Designing an antibody Fv against a YgiT-type zinc finger domain protein

The target was a YgiT-type zinc finger domain protein from the Terrabacteria group: MFRCQKCKKWLKNITTETDVVYDGTIYHATNVPAKICPECGKITIYEIIQERIVQYATQRNVKNIDYAECENEEASASQLIL

The starting Fv, with VH and VL each numbered sequentially: VH: EVQLVESGGGLVQPGGSLRLSCAASEFTISKYGMSWVRQAPGKGLEWVSVIRKDGSTNYADSVKGRFTISRDNSKNTLYLQMNSLRAEDTGVYYCARVLDNIFNYWGQGTLVTVSS VL: DIQMTQSPSSLSASVGDRVTITCQASQDISSALNWYQQKPGKAPKLLIFDAALLMTGVPSRFSASGSGTDFTFTISSLQPEDIATYYCHQNDSLPWTFGQGTRLEIK

A model of the two together, with the target as the first chain:
């Protein structure tokens, strides 16, 4: 949802840090796109992005990633390899 | 890799019934929403129905009362029961995985033709 | 119901051209706008969600922007494999609706 359920305000785009648990393992990501309610401060992260955090971390065999850097690496690889 | 494979399409007369199946692999369907989206020949995409993680469902007005979305979690399979079929139901029916109310993976589609 | 209107309905461009497709919602949907690519004979594929965020593996020549009612999808340098029909899709409110599509061809 793109409005806060409680405050009915439009959510704002931010970057944040988050942990995602997958198959008993905790993965940490920085520079993650998220939504914040400007009134109550609740932060929501798309499940698509949470899945991608796990994909990026597992592909690199690490538990900590910079999400924005992983996005940039994927974009560069797609441009060069094809 | 996530795969969705639809089946059960075919030729049926108006007023008839069909049941579409969508077998999912490489993920557990009960952990996601699942949806049907159709495309009439030469036309655009039209959302048909969704079943959410909690089992709640919604339908497009054009199919309410005639179509029923369901799933069998033990078989990892999504279904669409289509009753009282009409010519305007003709099209390719895609199974899609839903995350954040977005269709992030799609099957190949199965063709339904409703014709006398 | 929210109507999604795409422009143009079809277009023809040369390899290397910049291509722009627009999508207009009949009401404010904030950033609840997604873009799909459907190659001939294939299922749609999600390229962009939340108005501007690229799916993993989508080439950087694809981009999009917009908020509210007006949205833009751009291919910065058209490639032969980009031949497809492109759809915008709103996920703000049920029923979820698609634009009518834009068919892109190579000259």
């Amino acid at each position: 949802m793109f409005r806060c359920q409680k405050c009915k305000k439009w959510l704002k785009n931010i970057t944040t840090e988050t942990d995602v648990v997958y198959d008993g393992t905790i993965y940490h990501a920085t520079n993650v796109p998220a939504k914040i309610c400007p009134e109550c401060g609740k932060i929501t992260i798309y499940e698509i992005i949470q899945e991608r955090i796990v994909q990026y971390a597992t592909q690199r065999n690490v538990k900590n990633i910079d999400y924005a850097e992983c996005e940039n690496e994927e974009a560069s690889a797609s441009q060069l390899i094809l | 890799e996530v795969q969705l494979v639809e089946s059960g399409g075919g030729l049926v007369q108006p007023g008839g019934s069909l049941r579409l199946s969508c077998a999912a692999s490489e993920f557990t369907i009960s952990k996601y929403g699942m949806s049907w989206v159709r495309q009439a020949p030469g036309k655009g995409l039209e959302w048909v129905s969704v079943i959410r993680k909690d089992g709640s469902t919604n339908y497009a007005d054009s199919v309410k009362g005639r179509f029923t979305i369901s799933r069998d979690n033990s078989k990892n399979t999504l279904y669409l029961q289509m009753n009282s079929l009409r010519a305007e139901d003709t099209g390719v029916y895609y199974c899609a995985r839903v995350l954040d109310n977005i269709f992030n993976y799609w099957g190949q589609g199965t063709l339904v033709t409703v014709s006398s | 119901d929210i109507q999604m209107t795409q422009s143009p309905s079809s277009l023809s461009a040369s390899v290397g051209d910049r291509v722009t497709i627009t999508c207009q919602a009949s009401q404010d949907i904030s950033s609840a706008l997604n873009w799909y690519q459907q190659k001939p004979g294939k299922a749609p594929k999600l390229l962009i969600f939340d108005a501007a965020l690229l799916m993993t593996g989508v080439p950087s020549r694809f981009s999009a922007s917009g908020s509210g009612t007006d949205f833009t999808f751009t291919i910065s340098s058209l490639q032969p494999e980009d031949i497809a029909t492109y759809y915008c899709h709103q996920n703000d409110s049920l029923p979820w609706t698609f634009g009518q599509g834009t068919r892109l061809e190579i000259k």

All structures and binding effects described here were inferred by computation, and none was observed in an experiment.

The first design carried VL p.Phe49Lys. This framework phenylalanine lay against Tyr46, Ile48 and Ile49 of the target. Computed binding went down, and the starting Fv remained the template, meaning the best design so far. The lysine formed a salt bridge with target Asp19, and the antibody sat in a different pose. A charged side chain was probably a poor replacement for a ring that had covered a hydrophobic patch.

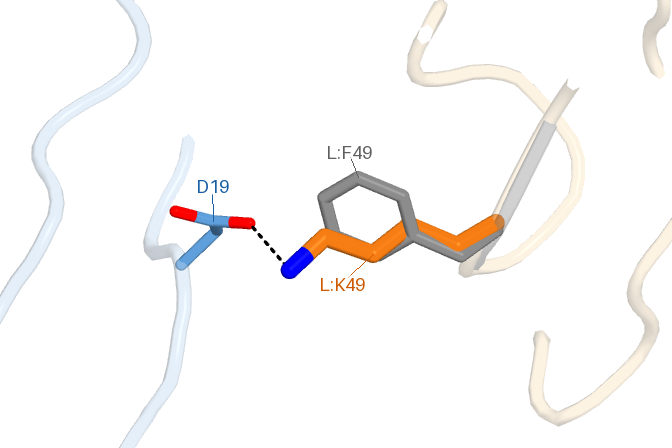
VL p.Phe49Lys near target Asp19, with the old binder laid onto the new pose, the old side chain in gray, the new one in orange and the target in blue. Throughout, dashed lines are the polar contacts of just the one model drawn; the discussion ignores those that don't recur across predictions.

The second design combined VH p.Leu99Ala in CDR-H3 with VL p.Asn91Ser in CDR-L3. The leucine had touched target Glu47, Ile48 and Glu51, and the asparagine had rested on target Phe2. Computed binding was essentially unchanged, and neither substitution was kept. The alanine reached only Glu47, and the serine scarcely met Phe2. The hydrogen bond from VH Tyr32 to target Glu51 and the salt bridge from VH Lys53 to target Glu47 also disappeared. The contacts did not explain why these losses cost so little.

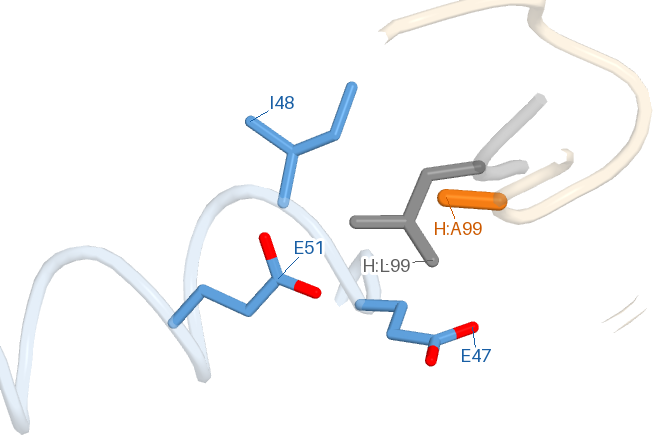
VH p.Leu99Ala beside target Glu47, Ile48 and Glu51.

In CDR-L2, VL p.Thr56Asn replaced a threonine that was hydrogen-bonded to target Arg52. The modelled interface neither improved nor deteriorated, so the template stood. The asparagine only brushed target Arg52, Gln55, Tyr56 and Glu74, and seemed too short to engage them.

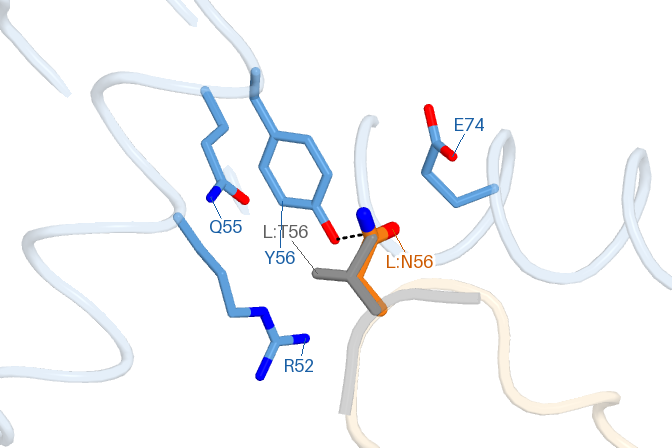
VL p.Thr56Asn with target Arg52, Gln55, Tyr56 and Glu74.

VL p.Phe49Leu put an aliphatic side chain in place of the ring that contacted target Tyr46, Ile48 and Ile49. The modelled interface deteriorated, and phenylalanine stayed. Leucine still met Tyr46 and Ile48 but lost Ile49, and a new hydrogen bond from the VL Gly57 backbone to target Ser78 did not make up the difference. Hydrophobicity alone appeared insufficient for a patch of this breadth.

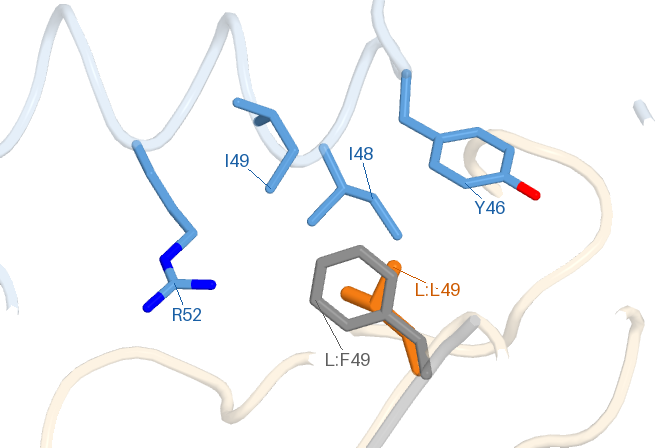
VL p.Phe49Leu among target Tyr46, Ile48, Ile49 and Arg52.

With VL p.Thr56Arg, the threonine bonded to target Arg52 was exchanged for a long, positively charged residue. Computed binding went up, and this design became the template. The arginine lay along target Arg52 and Tyr56, made hydrogen bonds to Gln55 and Gln59, and formed a salt bridge with Glu74. Its length and charge probably both mattered: the aliphatic stem offered packing surface, while the guanidinium group reached polar partners on the target's helices that asparagine had not engaged.

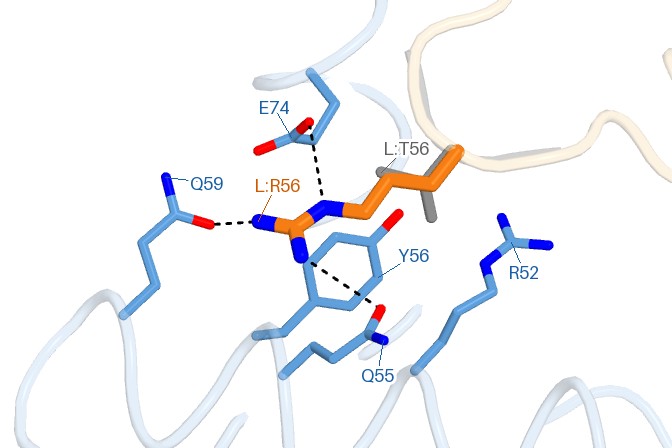
VL p.Thr56Arg with target Arg52, Gln55, Tyr56, Gln59 and Glu74.

In the same loop, VL p.Leu54Ile altered a residue whose backbone was hydrogen-bonded to target Arg52. Relative to the new template, computed binding went down, and the substitution was dropped. The isoleucine lacked that bond and made only glancing contact with target Arg52 and Glu71. Because isoleucine branches next to the main chain, it may have shifted the local backbone.

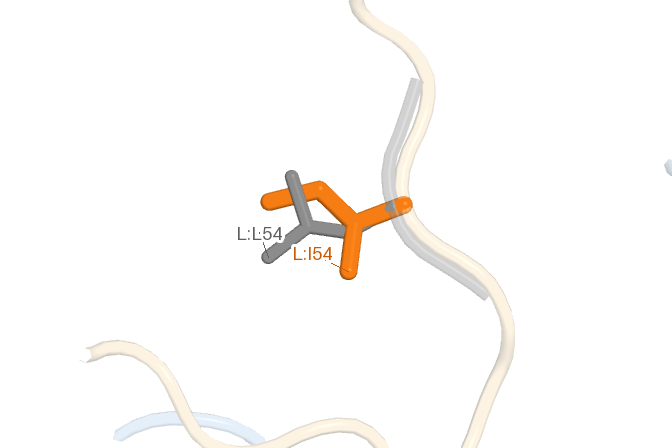
VL p.Leu54Ile, with no target residue near enough to be drawn.

The next design paired VL p.Asp28Asn in CDR-L1 with VL p.Leu54Pro in CDR-L2. The aspartate had leaned on target Trp10, and the leucine had supplied the backbone bond to target Arg52. The modelled interface improved, and both substitutions entered the template. The asparagine now hardly touched Trp10, while the proline preserved the backbone bond. Proline may have steadied the loop, or removing a charge beside the tryptophan may have helped. Neither substitution was tested alone, so the gain belonged to the pair.

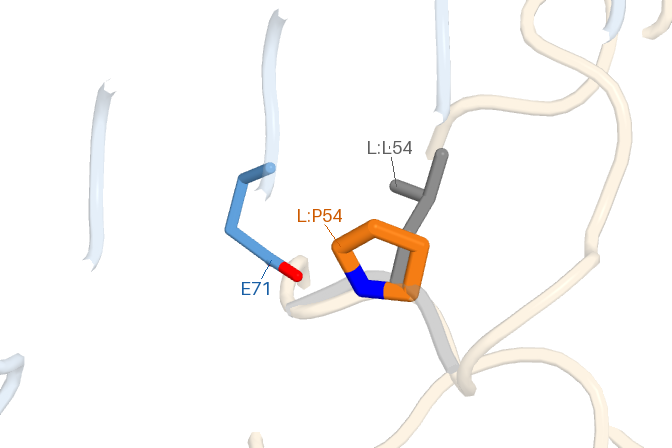
VL p.Leu54Pro near target Glu71.

VL p.Ser31Thr added a methyl group to a CDR-L1 serine that was hydrogen-bonded to target Lys35. Computed binding held about level, and serine was retained. Threonine made the same bond, which suggested that either hydroxyl side chain could serve. Elsewhere, VL Arg56 no longer lay close to the like charge of target Arg60, without evident benefit.

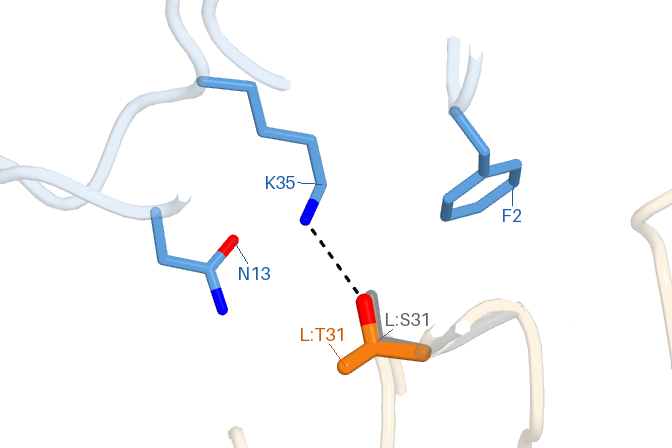
VL p.Ser31Thr with target Phe2, Asn13 and Lys35.

One position along, VL p.Ala32Ile enlarged a small residue that sat against target Phe2. This made the modelled interface deteriorate, and the template kept its alanine. Isoleucine also contacted Phe2 but gained no further partner. The contacts alone gave no reason for the decline, although a branched side chain may have crowded the site.

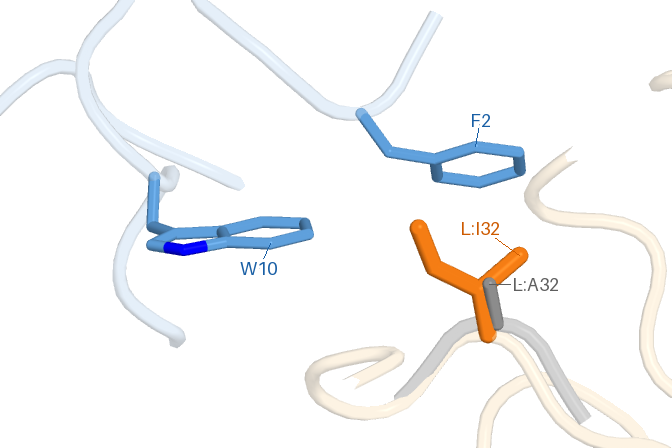
VL p.Ala32Ile beside target Phe2 and Trp10.

VL p.Ala32Arg placed a long, charged side chain at the same contact with target Phe2. Computed binding went down here too, and the design was set aside. Arginine still rested on Phe2 and formed no salt bridge. Since two chemically different, larger residues had both fared worse than alanine, limited room was the simplest inference.

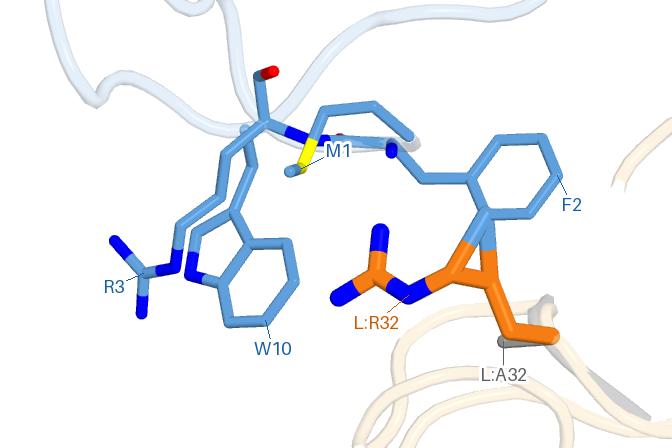
VL p.Ala32Arg with target Met1, Phe2, Arg3 and Trp10.

VL p.Phe49Leu was then made on the template containing VL Asn28, Pro54 and Arg56, where the phenylalanine still spanned target Tyr46, Ile48 and Ile49. Computed binding went down sharply, and leucine was rejected. It now packed only against Tyr46. Losing both isoleucines might account for a larger penalty than in the starting background.

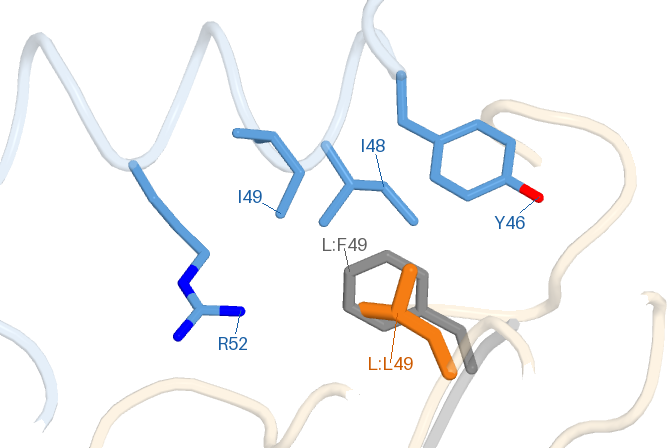
VL p.Phe49Leu facing target Tyr46, Ile48, Ile49 and Arg52.

In CDR-H3, VH p.Asp100Asn neutralized an aspartate that packed against target Tyr46 and Glu47 and was hydrogen-bonded to the backbone of Glu47 and Ile48. Its charge had also lain close to that of Glu47. The modelled interface deteriorated greatly, so aspartate stayed. Asparagine kept the backbone bonds and the Tyr46 contact and removed the apparent repulsion, but lost the packing against Glu47. Those backbone groups lay at the start of a helix, where exposed amide hydrogens generally favor a negative partner. The carboxylate was probably worth more there than its nearness to Glu47 cost.

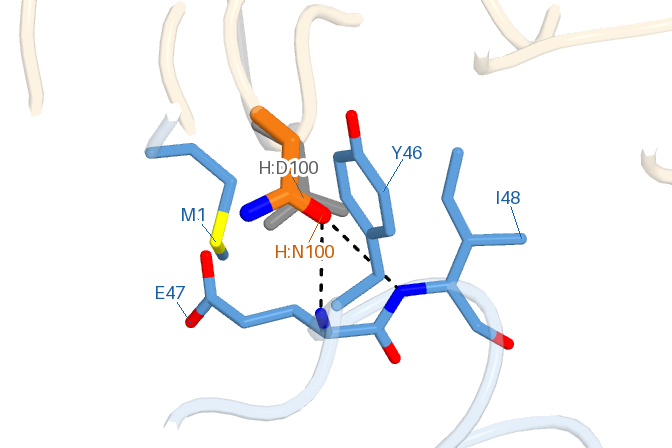
VH p.Asp100Asn with target Met1, Tyr46, Glu47 and Ile48.

Another design joined VH p.Asp100His to VL p.Met55Tyr. The aspartate had engaged target Tyr46, Glu47 and Ile48, and the CDR-L2 methionine had touched Ile48. Computed binding went far down, and neither substitution was carried forward. The antibody could not be placed reliably on the target, so no new contacts could be assigned. Loss of the carboxylate was a plausible cause, given the asparagine result, but the bulkier tyrosine could also have contributed.

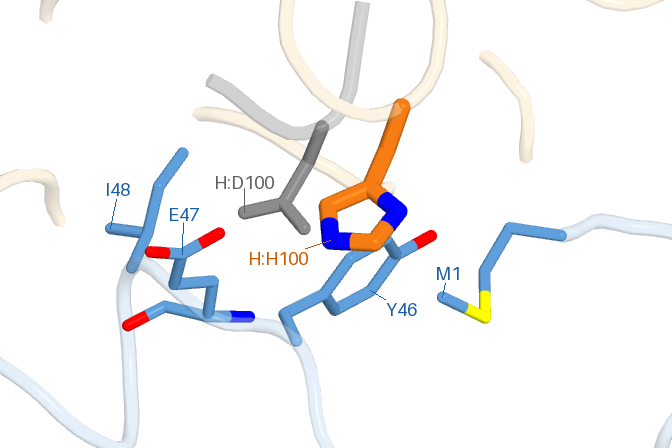
VH p.Asp100His near target Met1, Tyr46, Glu47 and Ile48.

In CDR-L3, VL p.Asp92Leu replaced an aspartate that only grazed target Phe2 and Trp10. The modelled interface improved by a wide margin, and the design became the template. Leucine settled against both aromatic side chains, probably burying nonpolar surface that a carboxylate, which prefers water, had covered poorly. VL Arg56 also lost its proximity to target Arg60. That had happened with VL p.Ser31Thr to no effect, so the new packing was the likelier explanation.

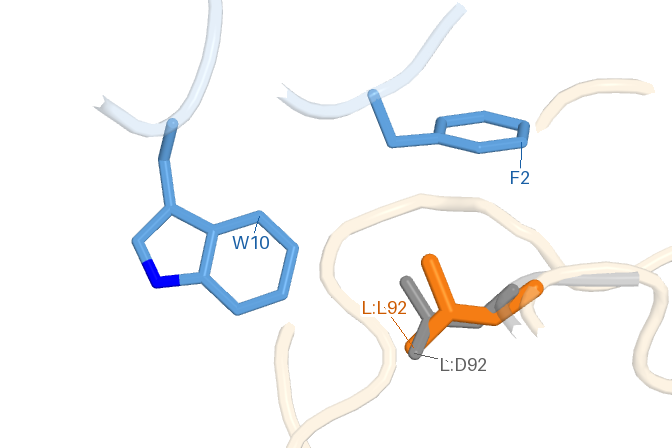
VL p.Asp92Leu beside target Phe2 and Trp10.

With VL Leu92 in place, VL p.Phe49Leu again removed the ring lying across target Tyr46, Ile48 and Ile49. Computed binding went down, and the template was unchanged. Leucine contacted Tyr46 alone. The added packing in CDR-L3 evidently had not made the phenylalanine dispensable.

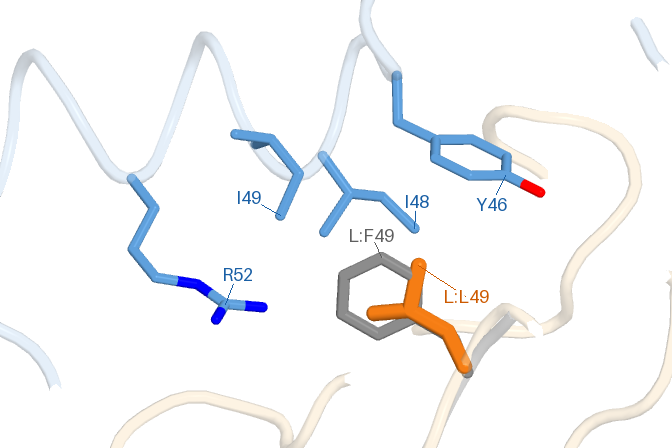
VL p.Phe49Leu with target Tyr46, Ile48, Ile49 and Arg52.

VH p.Leu99Ile changed the branching of the CDR-H3 residue that touched target Glu47, Ile48 and Glu51. There was no appreciable change in computed binding, and leucine remained. Isoleucine kept Glu47 and Ile48 but gave up Glu51. Together with the earlier alanine-containing design, this suggested that the exact shape of the side chain mattered little here.

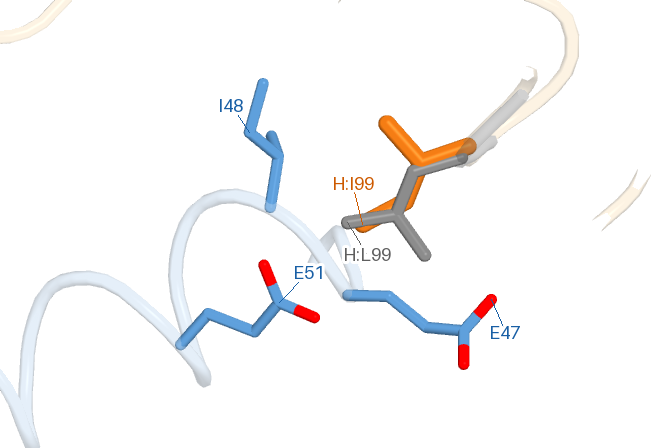
VH p.Leu99Ile beside target Glu47, Ile48 and Glu51.

VH p.Asp100Met was combined with VL p.Leu92Gln. The aspartate had bonded to the backbone of target Glu47 and Ile48 and packed against Tyr46 and Glu47, while the leucine had covered target Phe2 and Trp10. The modelled interface deteriorated severely, and both substitutions were discarded. No dependable binding arrangement emerged from which to read contacts. The design probably weakened both the polar anchor and the aromatic contact, but their shares could not be separated.

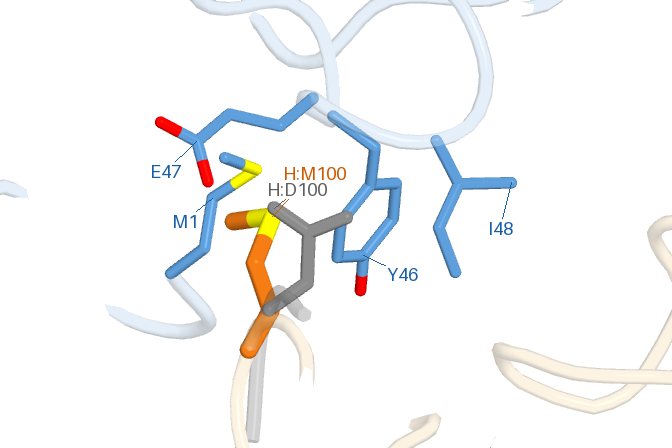
VH p.Asp100Met with target Met1, Tyr46, Glu47 and Ile48.

The best design overall carried VL p.Asp28Asn, p.Leu54Pro, p.Thr56Arg and p.Asp92Leu, with VH unchanged. Its computed binding was far above that of the starting Fv, and its interface was predicted with confidence.

Its sequence was: VH: EVQLVESGGGLVQPGGSLRLSCAASEFTISKYGMSWVRQAPGKGLEWVSVIRKDGSTNYADSVKGRFTISRDNSKNTLYLQMNSLRAEDTGVYYCARVLDNIFNYWGQGTLVTVSS VL: DIQMTQSPSSLSASVGDRVTITCQASQNISSALNWYQQKPGKAPKLLIFDAALPMRGVPSRFSASGSGTDFTFTISSLQPEDIATYYCHQNLSLPWTFGQGTRLEIK

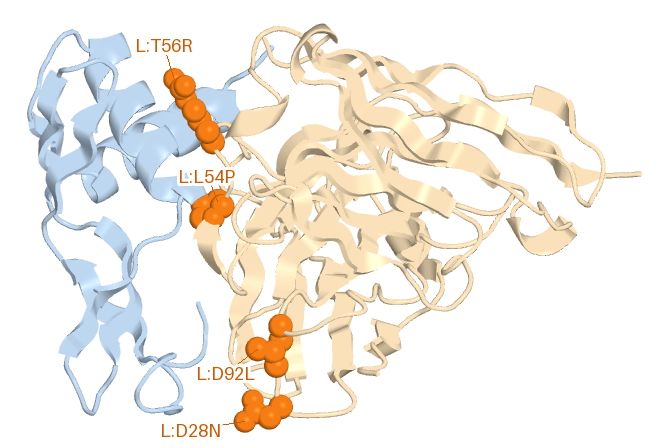
The whole final complex, with the target in pale blue, the binder in pale orange and the side chains that differ from the start as orange spheres.

The predictions favored a binder that met the target's Tyr46 to Ile49 segment with an aromatic ring at VL position 49 and a carboxylate at VH position 100. Phenylalanine covered the hydrophobic side chains there, and aspartate bonded to the backbone at the start of the helix. Nearby, VH Tyr32 and Arg97 engaged target Glu51, VH Ile102 touched target Ile48, and VL Asp50 engaged target Lys35 and Tyr46, although these binder positions were never varied.

At target Phe2 and Trp10, the predictions favored a hydrophobic leucine at VL position 92 and a small alanine at VL position 32. On the helical surface around target Tyr56, Gln59 and Glu74, they favored a long, positive arginine at VL position 56. VL Asn28 and Pro54 were favored as a pair, though neither was a clear contact in the final model. VH position 99 and VL positions 31 and 91 tolerated the substitutions tried.

The changes to avoid, on the same predictions, were a smaller or charged replacement for VL Phe49, added bulk at VL position 32, isoleucine at VL position 54, and removal of the charge on VH Asp100, even though it lay beside a target glutamate.